Antibody substitutions against a Halobacteriales polyketide cyclase/dehydrase

An arginine, set in a loop between two glutamates and a phenylalanine, marks this site on a polyketide cyclase/dehydrase from Halobacteriales. Nearby lie a histidine-bearing helix and several strands. All structures and binding outcomes here are computed rather than measured.

The target sequence is: MTLNPSETRIGELSFERTPDGPRLVVSREVDAAPAVVWNLLTDTHCWPEWGPSIVGVACEERFVRAGTRGHVRTVGGLELPFHVTECTDRRWTWRVAGVPATGHRVEPLREGCRVAFEVPPLAAAYTLVCWRALATIDQLARNA

The starting antibody Fv is: VH: DVQLQESGPSLVKPSQTLSLTCSVTGDSISSKYWSWIRKFPGNRLEYMGYVYSSFSKYYNPSLKSRISITRDTSKNQYYLDLNSVTTEDTATYYCANDRYKYWGQGTLVTVSA VL: DIVLTQSPATLSVTPGNSVSLSCRASQSIEEGLHWYQQKSHESPRLLIKYASTRESGIPSRFRGRGRGTRFRLSINSVETEDFGMYFCQQQQRSPETFGGGTKLEIK

The two are predicted to dock like this:
Amino acid sequence: MTLNPSETRIGELSFERTPDGPRLVVSREVDAAPAVVWNLLTDTHCWPEWGPSIVGVACEERFVRAGTRGHVRTVGGLELPFHVTECTDRRWTWRVAGVPATGHRVEPLREGCRVAFEVPPLAAAYTLVCWRALATIDQLARNA
Amino acid sequence: DVQLQESGPSLVKPSQTLSLTCSVTGDSISSKYWSWIRKFPGNRLEYMGYVYSSFSKYYNPSLKSRISITRDTSKNQYYLDLNSVTTEDTATYYCANDRYKYWGQGTLVTVSA
Amino acid sequence: DIVLTQSPATLSVTPGNSVSLSCRASQSIEEGLHWYQQKSHESPRLLIKYASTRESGIPSRFRGRGRGTRFRLSINSVETEDFGMYFCQQQQRSPETFGGGTKLEIK
Repeated sequence: MTLNPSETRIGELSFERTPDGPRLVVSREVDAAPAVVWNLLTDTHCWPEWGPSIVGVACEERFVRAGTRGHVRTVGGLELPFHVTECTDRRWTWRVAGVPATGHRVEPLREGCRVAFEVPPLAAAYTLVCWRALATIDQLARNA
Repeated sequence: DVQLQESGPSLVKPSQTLSLTCSVTGDSISSKYWSWIRKFPGNRLEYMGYVYSSFSKYYNPSLKSRISITRDTSKNQYYLDLNSVTTEDTATYYCANDRYKYWGQGTLVTVSA
Repeated sequence: DIVLTQSPATLSVTPGNSVSLSCRASQSIEEGLHWYQQKSHESPRLLIKYASTRESGIPSRFRGRGRGTRFRLSINSVETEDFGMYFCQQQQRSPETFGGGTKLEIK
């Protein structure tokens, strides 16, 4: 499959050291307030809307915070437990089925923000899912 | 623009099932959260629950054994069924989207013998 | 359940003056609090989401602030169309709950 140049503008890829170690970071600039995007990332009801691998969430907390636990239902029908490990201002991380999973962050810009997913290097193929998620987040944030 | 409108009976007898319909125009109900809220006499609001899919439904525990929220995507409608009603279920019933930006006009349902 | 306590129950104010409405949560809800206006015979109208973000189309005289357990809605220079009921709502933890309301009335 060949990407045309306009499709490569949906995001950036880099390799970064994070508090959880080195990660592949997929990011995109979004013309929306950082708080709007942060709410999309932390609102469990929004996860099925922008997260292509998630079809449902069972959680007592609407917006995640450090220590939040719940379950996600994947596109394959598996129900997996999750545990939010960190949720500081504008960055949150989790474990899914006991395994470190993605990090999520919002970086304010002079206009708008940068939204990033931090992907464990052993899960590098998941960056493709994150590209799609970022495009959807961009669309949702501009419509919010 | 998205519009929601409640419909159903305005009077229901005790012990019967209260059934309401919310008709949605201007947006598809698929893959979105849709809620029911009621307002009692005296201005007390109570969140009743939502429907999204078979996995993502929620019913307020205060109503759990009596409430069912379902949907019909072909009609772009979702429904409230409240079983075994009493006079304490007299309220104005609203349908609303998940962000509560769009609300129906509300329908008063009186439960009386 | 998380209890939201609104105060005062009634505020009487002359148009042009400013007011502040209080909502207190029984436990921390971070910024998961929203404010609504409801006038007689109308549906609730969302004013402020996530404690401080104004909904599209809401006049700038409405301002929300707070985090954790204490929240306030300010209305600068109250206009005649602002009279009615005001409710806070938390969405942080199931079940979602509403405050008892503050009635804003003309003095």

Binder residues are marked HC (heavy chain) or LC (light chain), and unmarked residues belong to the target. Numbering is sequential along each chain. Each candidate is built on the best design so far, called the template.

At the start, HC Tyr33 and HC Tyr50 rest against the target's His45, while HC Asp98 and LC Glu96 form salt bridges with Arg62. The third LC binding loop runs alongside Glu60 to Phe63.

Following HC R99L and LC Y50S, how does binding compare with the template's? It is predicted to be comparable, so the template stays. HC position 99 only grazes the target as either arginine or leucine. LC Ser50 gives up the tyrosine's packing on Asn39 and Phe63, which suggests that this ring is dispensable here.

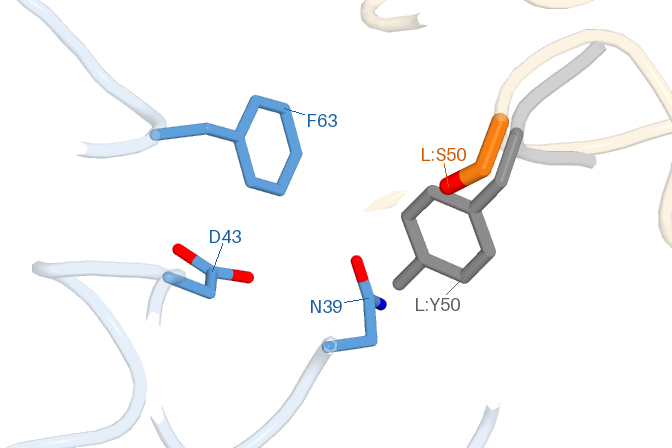
LC Y50S is shown with the old side chain in gray, the new one in orange, and target Asn39, Asp43 and Phe63 in blue. The close-ups each come from a single predicted structure, whose polar contacts are dashed; the text counts only contacts that most of the models share.

What do HC S31K/D98N and LC G32Y do to affinity? They have no discernible predicted effect and are not kept. HC Asn98 trades the salt bridge to Arg62 for hydrogen bonds and still bonds to His45, while HC Lys31 merely brushes Glu49. LC Tyr32 adds packing on Phe63, but the loss of LC Gln92's bond to Glu61 and LC Glu30's packing on Arg65 may offset it.

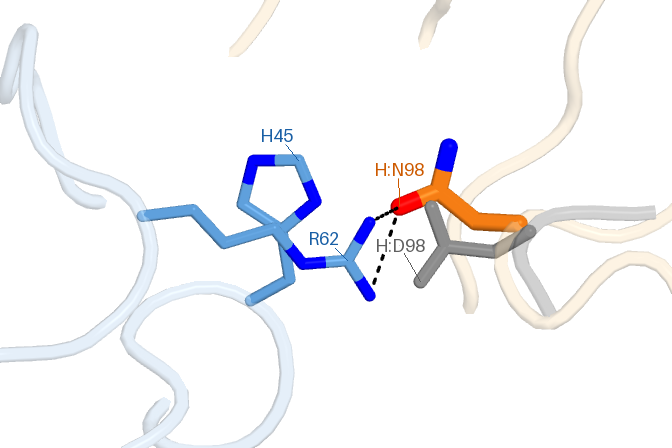
HC D98N is shown with target His45 and Arg62.

Does the candidate with HC S56D and LC E30L retain, exceed or fall short of the template's binding? It retains it in the prediction, and the template is unchanged. HC Asp56 gains a hydrogen bond to the Val57 backbone. LC Leu30 still lies against Arg65 but cannot form the glutamate's salt bridge, so gain and loss may cancel.

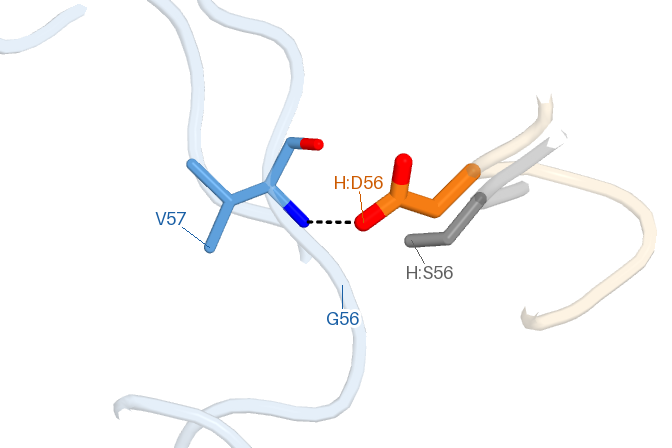
HC S56D is shown with target Gly56 and Val57.

How does the binder compare after LC G32Y/R93K/S94N? It is predicted to bind better and becomes the template. LC Tyr32 supplies a ring against Phe63 where glycine had no side chain. LC Lys93 loses the arginine's salt bridges to Glu60 and Glu61, but also its unfavorable closeness to Arg65. LC Asn94 preserves the backbone hydrogen bond with Glu60. Elsewhere, HC Phe55 gains contact with His71 and Val72, and HC Ser56 bonds to the Val57 backbone. No single substitution can be credited.

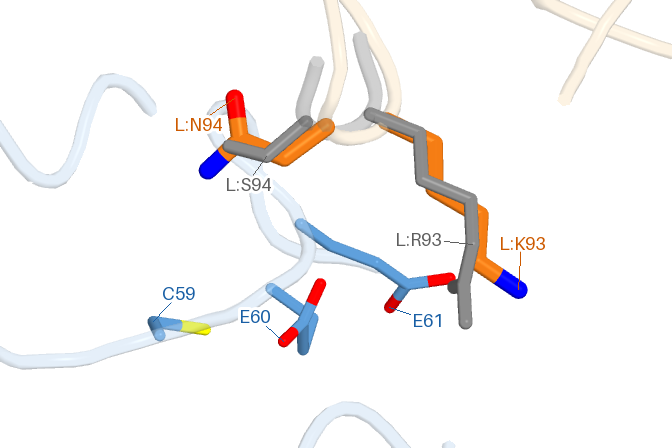
LC R93K/S94N is shown with target Cys59, Glu60 and Glu61.

What is the effect of HC Y33I and LC N94Y? Predicted affinity decreases, and the template stands. LC Tyr94 adds a hydrogen bond to His45 and packing on Glu60 and Arg62. HC Ile33 still meets His45, but HC Tyr52 loses its packing on Pro48. The branched isoleucine may suit the histidine less well than a flat ring, or the new tyrosine may crowd it.

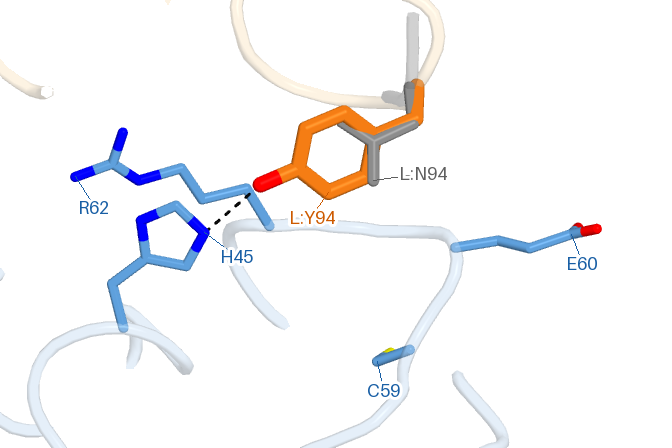
LC N94Y is shown with target His45, Cys59, Glu60 and Arg62.

Do HC D98N and LC Q92Y/K93S preserve, improve or weaken binding? The candidate falls short in the prediction and is set aside. HC Asn98 bonds to Glu49 and Arg62, without the former salt bridge or His45 bond. LC Tyr92 stays against Arg65 but loses the glutamine's hydrogen bonds to the backbone of Arg62 and Phe63, and LC Ser93 makes no lasting contact. LC Asn94 also changes how it bonds to Glu60, suggesting a disturbed fit between the two loops.

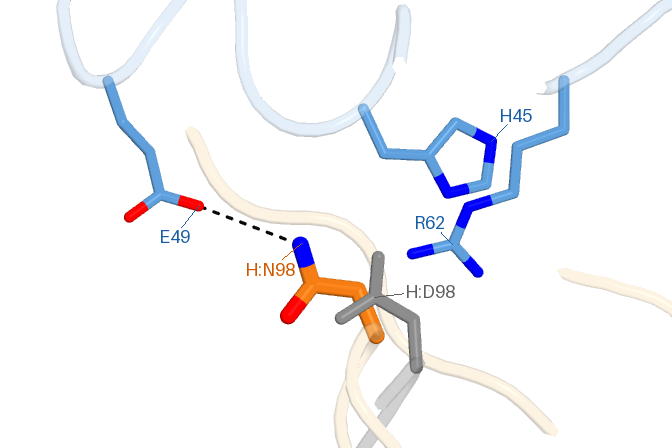
HC D98N is shown with target His45, Glu49 and Arg62.

Following HC Y50E/D98F and LC Q92D, how does the binder fare? It is predicted to bind far worse, and the template remains. The model cannot place it reliably, so its contacts are unknown. The replaced residues had engaged His45, Arg62 and Phe63, and disturbing all three at once is a plausible cause.

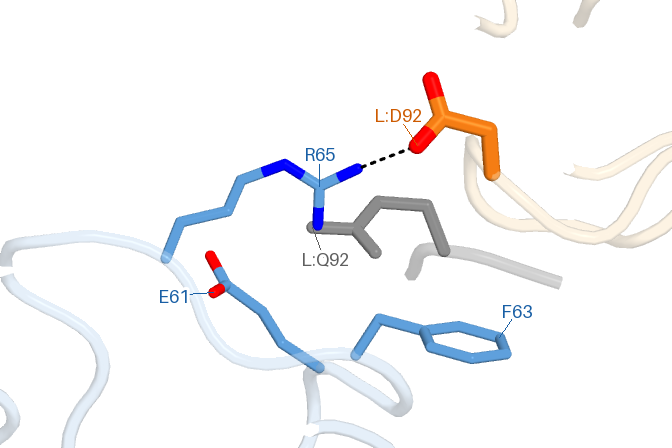
LC Q92D is shown with target Glu61, Phe63 and Arg65.

How do HC F55V/D98S and LC Y50Q affect affinity? Computed affinity decreases, so they are dropped. HC Phe55 had spread across the strands, from Gly56 to Ala58 and His71 to Arg73, plus Glu79; the smaller valine only skims Arg73. HC Ser98 loses the salt bridge and the His45 bond, and LC Gln50 keeps Asn39 but leaves Phe63. Each loss could contribute.

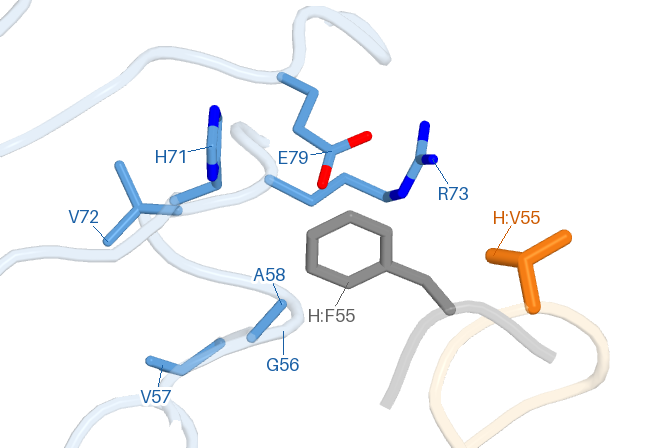
HC F55V is shown with target Gly56, Val57, Ala58, His71, Val72, Arg73 and Glu79.

Does the candidate with HC Y52F and LC Y32I/N94T match, exceed or trail the template? It is expected to match it and does not replace it. HC Phe52 keeps Pro48 while losing the tyrosine's hydrogen bond to the Val55 backbone. LC Ile32 still covers Phe63, and LC Thr94 keeps the Glu60 backbone bond and adds contact there. These positions appear tolerant, even though HC Phe55 loses some reach.

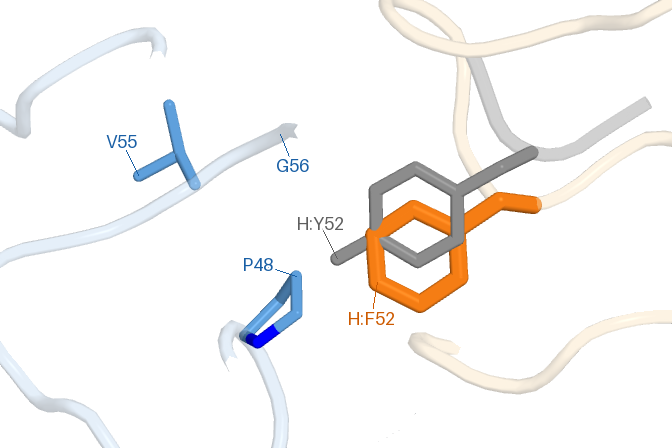
HC Y52F is shown with target Pro48, Val55 and Gly56.

How does binding compare after HC D98N/R99I? It is predicted to be about the same, leaving the template in place. HC Asn98 has no stable contact in this model, and HC Ile99, like the arginine before it, hardly reaches the target. The aspartate's links to His45 and Arg62 therefore seem less essential than they look.

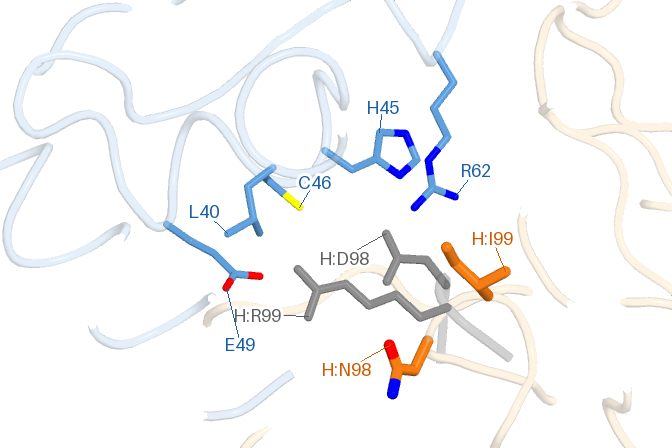
HC D98N/R99I is shown with target Leu40, His45, Cys46, Glu49 and Arg62.

What happens to affinity with HC D98Q and LC S28V/Q92M? It drops sharply in the prediction, and the candidate is discarded. No dependable pose emerges to explain why. LC Ser28 was peripheral, so suspicion falls on the longer side chain at HC position 98 and on methionine's lack of the glutamine amide at LC position 92.

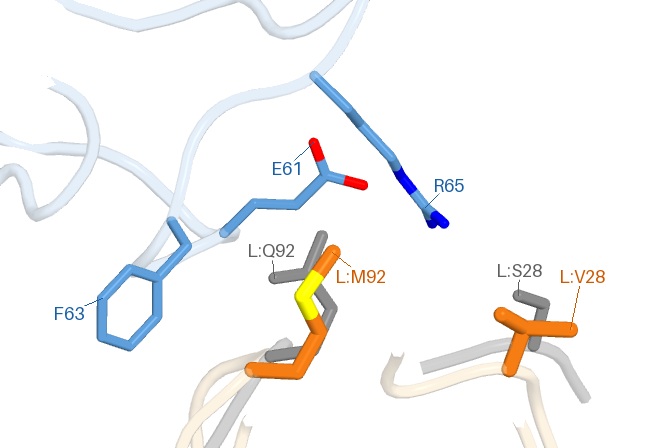
LC S28V/Q92M is shown with target Glu61, Phe63 and Arg65.

Does HC Y33P/S56Y/Y58K retain, exceed or fall short of the template's binding? It is predicted to fall far short and is not kept. HC Tyr56 lies across the strands and bonds to Glu79, while HC Lys58 bonds to the Cys59 backbone. However, HC Phe55 loses Gly56 through Ala58, apparently displaced by the new ring. HC Pro33 still touches His45, though proline may strain its own loop.

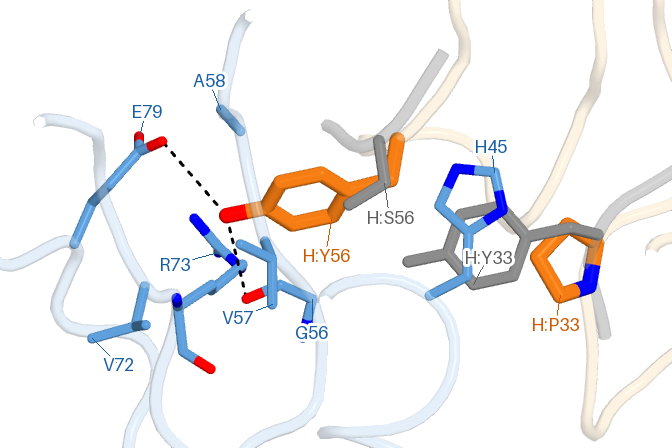
HC Y33P/S56Y is shown with target His45, Gly56, Val57, Ala58, Val72, Arg73 and Glu79.

Following HC Y50S/S56A/D98E, how does the binder compare? Modelled binding is worse, so the template holds. HC Ser50 loses the tyrosine's packing and hydrogen bond at His45, and HC Ala56 has no hydroxyl to offer the Val57 backbone. HC Glu98 keeps the negative charge yet scarcely meets Arg62, suggesting that charge alone does not ensure a fit.

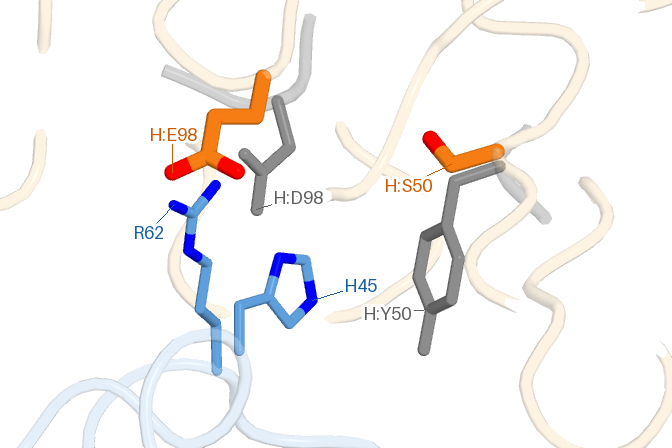
HC Y50S/D98E is shown with target His45 and Arg62.

What effect do HC Y33R/D98P and LC S28T have? Predicted affinity decreases, and none is carried forward. HC Arg33 forms a salt bridge with Glu49 but sits near the like-charged Arg62. HC Pro98 loses contact with the target, and LC Thr28 stays marginal. The binder shifts, and HC Phe55 leaves Gly56 through Ala58, which probably costs more than the bridge supplies.

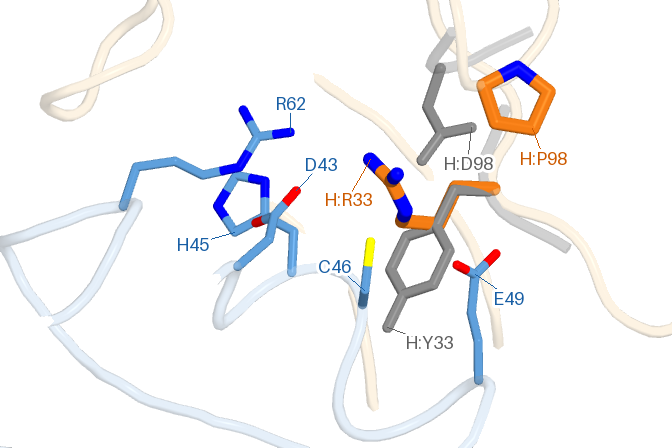
HC Y33R/D98P is shown with target Asp43, His45, Cys46, Glu49 and Arg62, with the old binder laid onto the new pose.

Does the candidate with HC Y52L and LC S28V/Q91I equal, exceed or trail the template? It exceeds it in the prediction and becomes the new template. LC Ile91 packs against Phe63, which the glutamine only brushed, and LC Gln92 gains contact with the same ring. HC Leu52 keeps Pro48 without the Val55 hydrogen bond, while LC Val28 remains at the edge. Fuller nonpolar cover of Phe63 is a likely reason, though it is not tested alone.

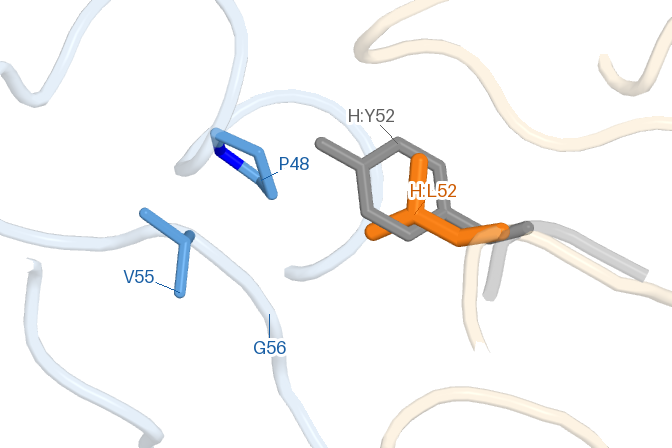
HC Y52L is shown with target Pro48, Val55 and Gly56.

How does binding compare following HC S31K/D98N? It is predicted to be better, and both substitutions are kept. HC Lys31 only grazes Pro48 and Glu49, as the serine did. HC Asn98 gives up the salt bridge and His45 bond, keeps a backbone bond to Arg62 and gains a hydrogen bond to Glu49. LC Tyr50 returns to Asn39. More positive charge may suit this acidic surface, but the same pair brought no net gain earlier alongside LC G32Y, so context seems to matter.

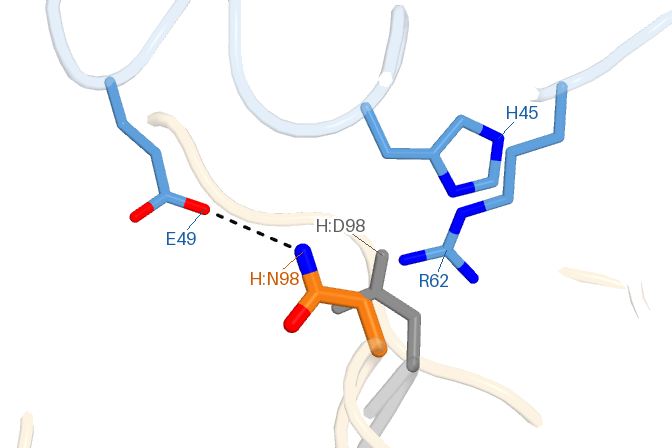
HC D98N is shown with target His45, Glu49 and Arg62.

This last candidate is the best overall and is predicted to bind far better than the start, with a confidently modelled interface. It carries HC S31K/Y52L/D98N and LC S28V/G32Y/Q91I/R93K/S94N.

Its sequence is: VH: DVQLQESGPSLVKPSQTLSLTCSVTGDSISKKYWSWIRKFPGNRLEYMGYVLSSFSKYYNPSLKSRISITRDTSKNQYYLDLNSVTTEDTATYYCANNRYKYWGQGTLVTVSA VL: DIVLTQSPATLSVTPGNSVSLSCRASQVIEEYLHWYQQKSHESPRLLIKYASTRESGIPSRFRGRGRGTRFRLSINSVETEDFGMYFCQQIQKNPETFGGGTKLEIK

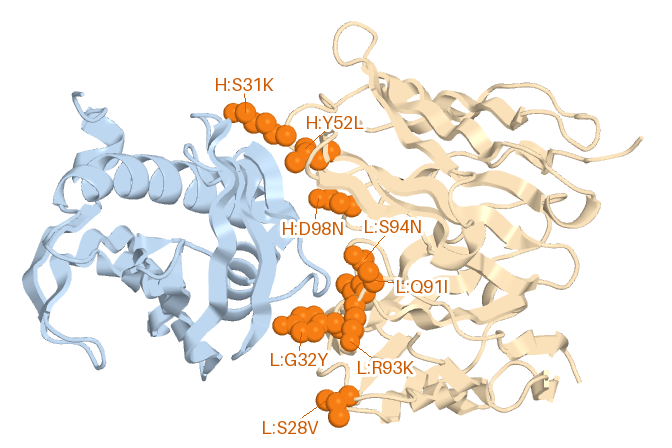
The final complex is shown with the target in pale blue, the binder in pale orange, and side chains that differ from the start as orange spheres.

The predictions favor tyrosines at HC positions 33 and 50 against His45, a hydrophobic side chain at HC 52 on Pro48, and a broad ring at HC 55 across the strands, beside a small hydrogen-bonding residue at HC 56. Phe63 suits nonpolar cover from LC 32 and 91. Along Glu60 to Phe63, they favor backbone hydrogen bonds from LC Gln92 and a compact residue at LC 94, with LC Glu96 pairing with Arg62. HC 98 suits aspartate or, depending on context, asparagine.

The predictions disfavor replacing the tyrosines at His45 or LC Gln92, shrinking or crowding HC Phe55, and putting longer side chains or proline at HC 98. Because these substitutions all came in combinations, each caution is an inference.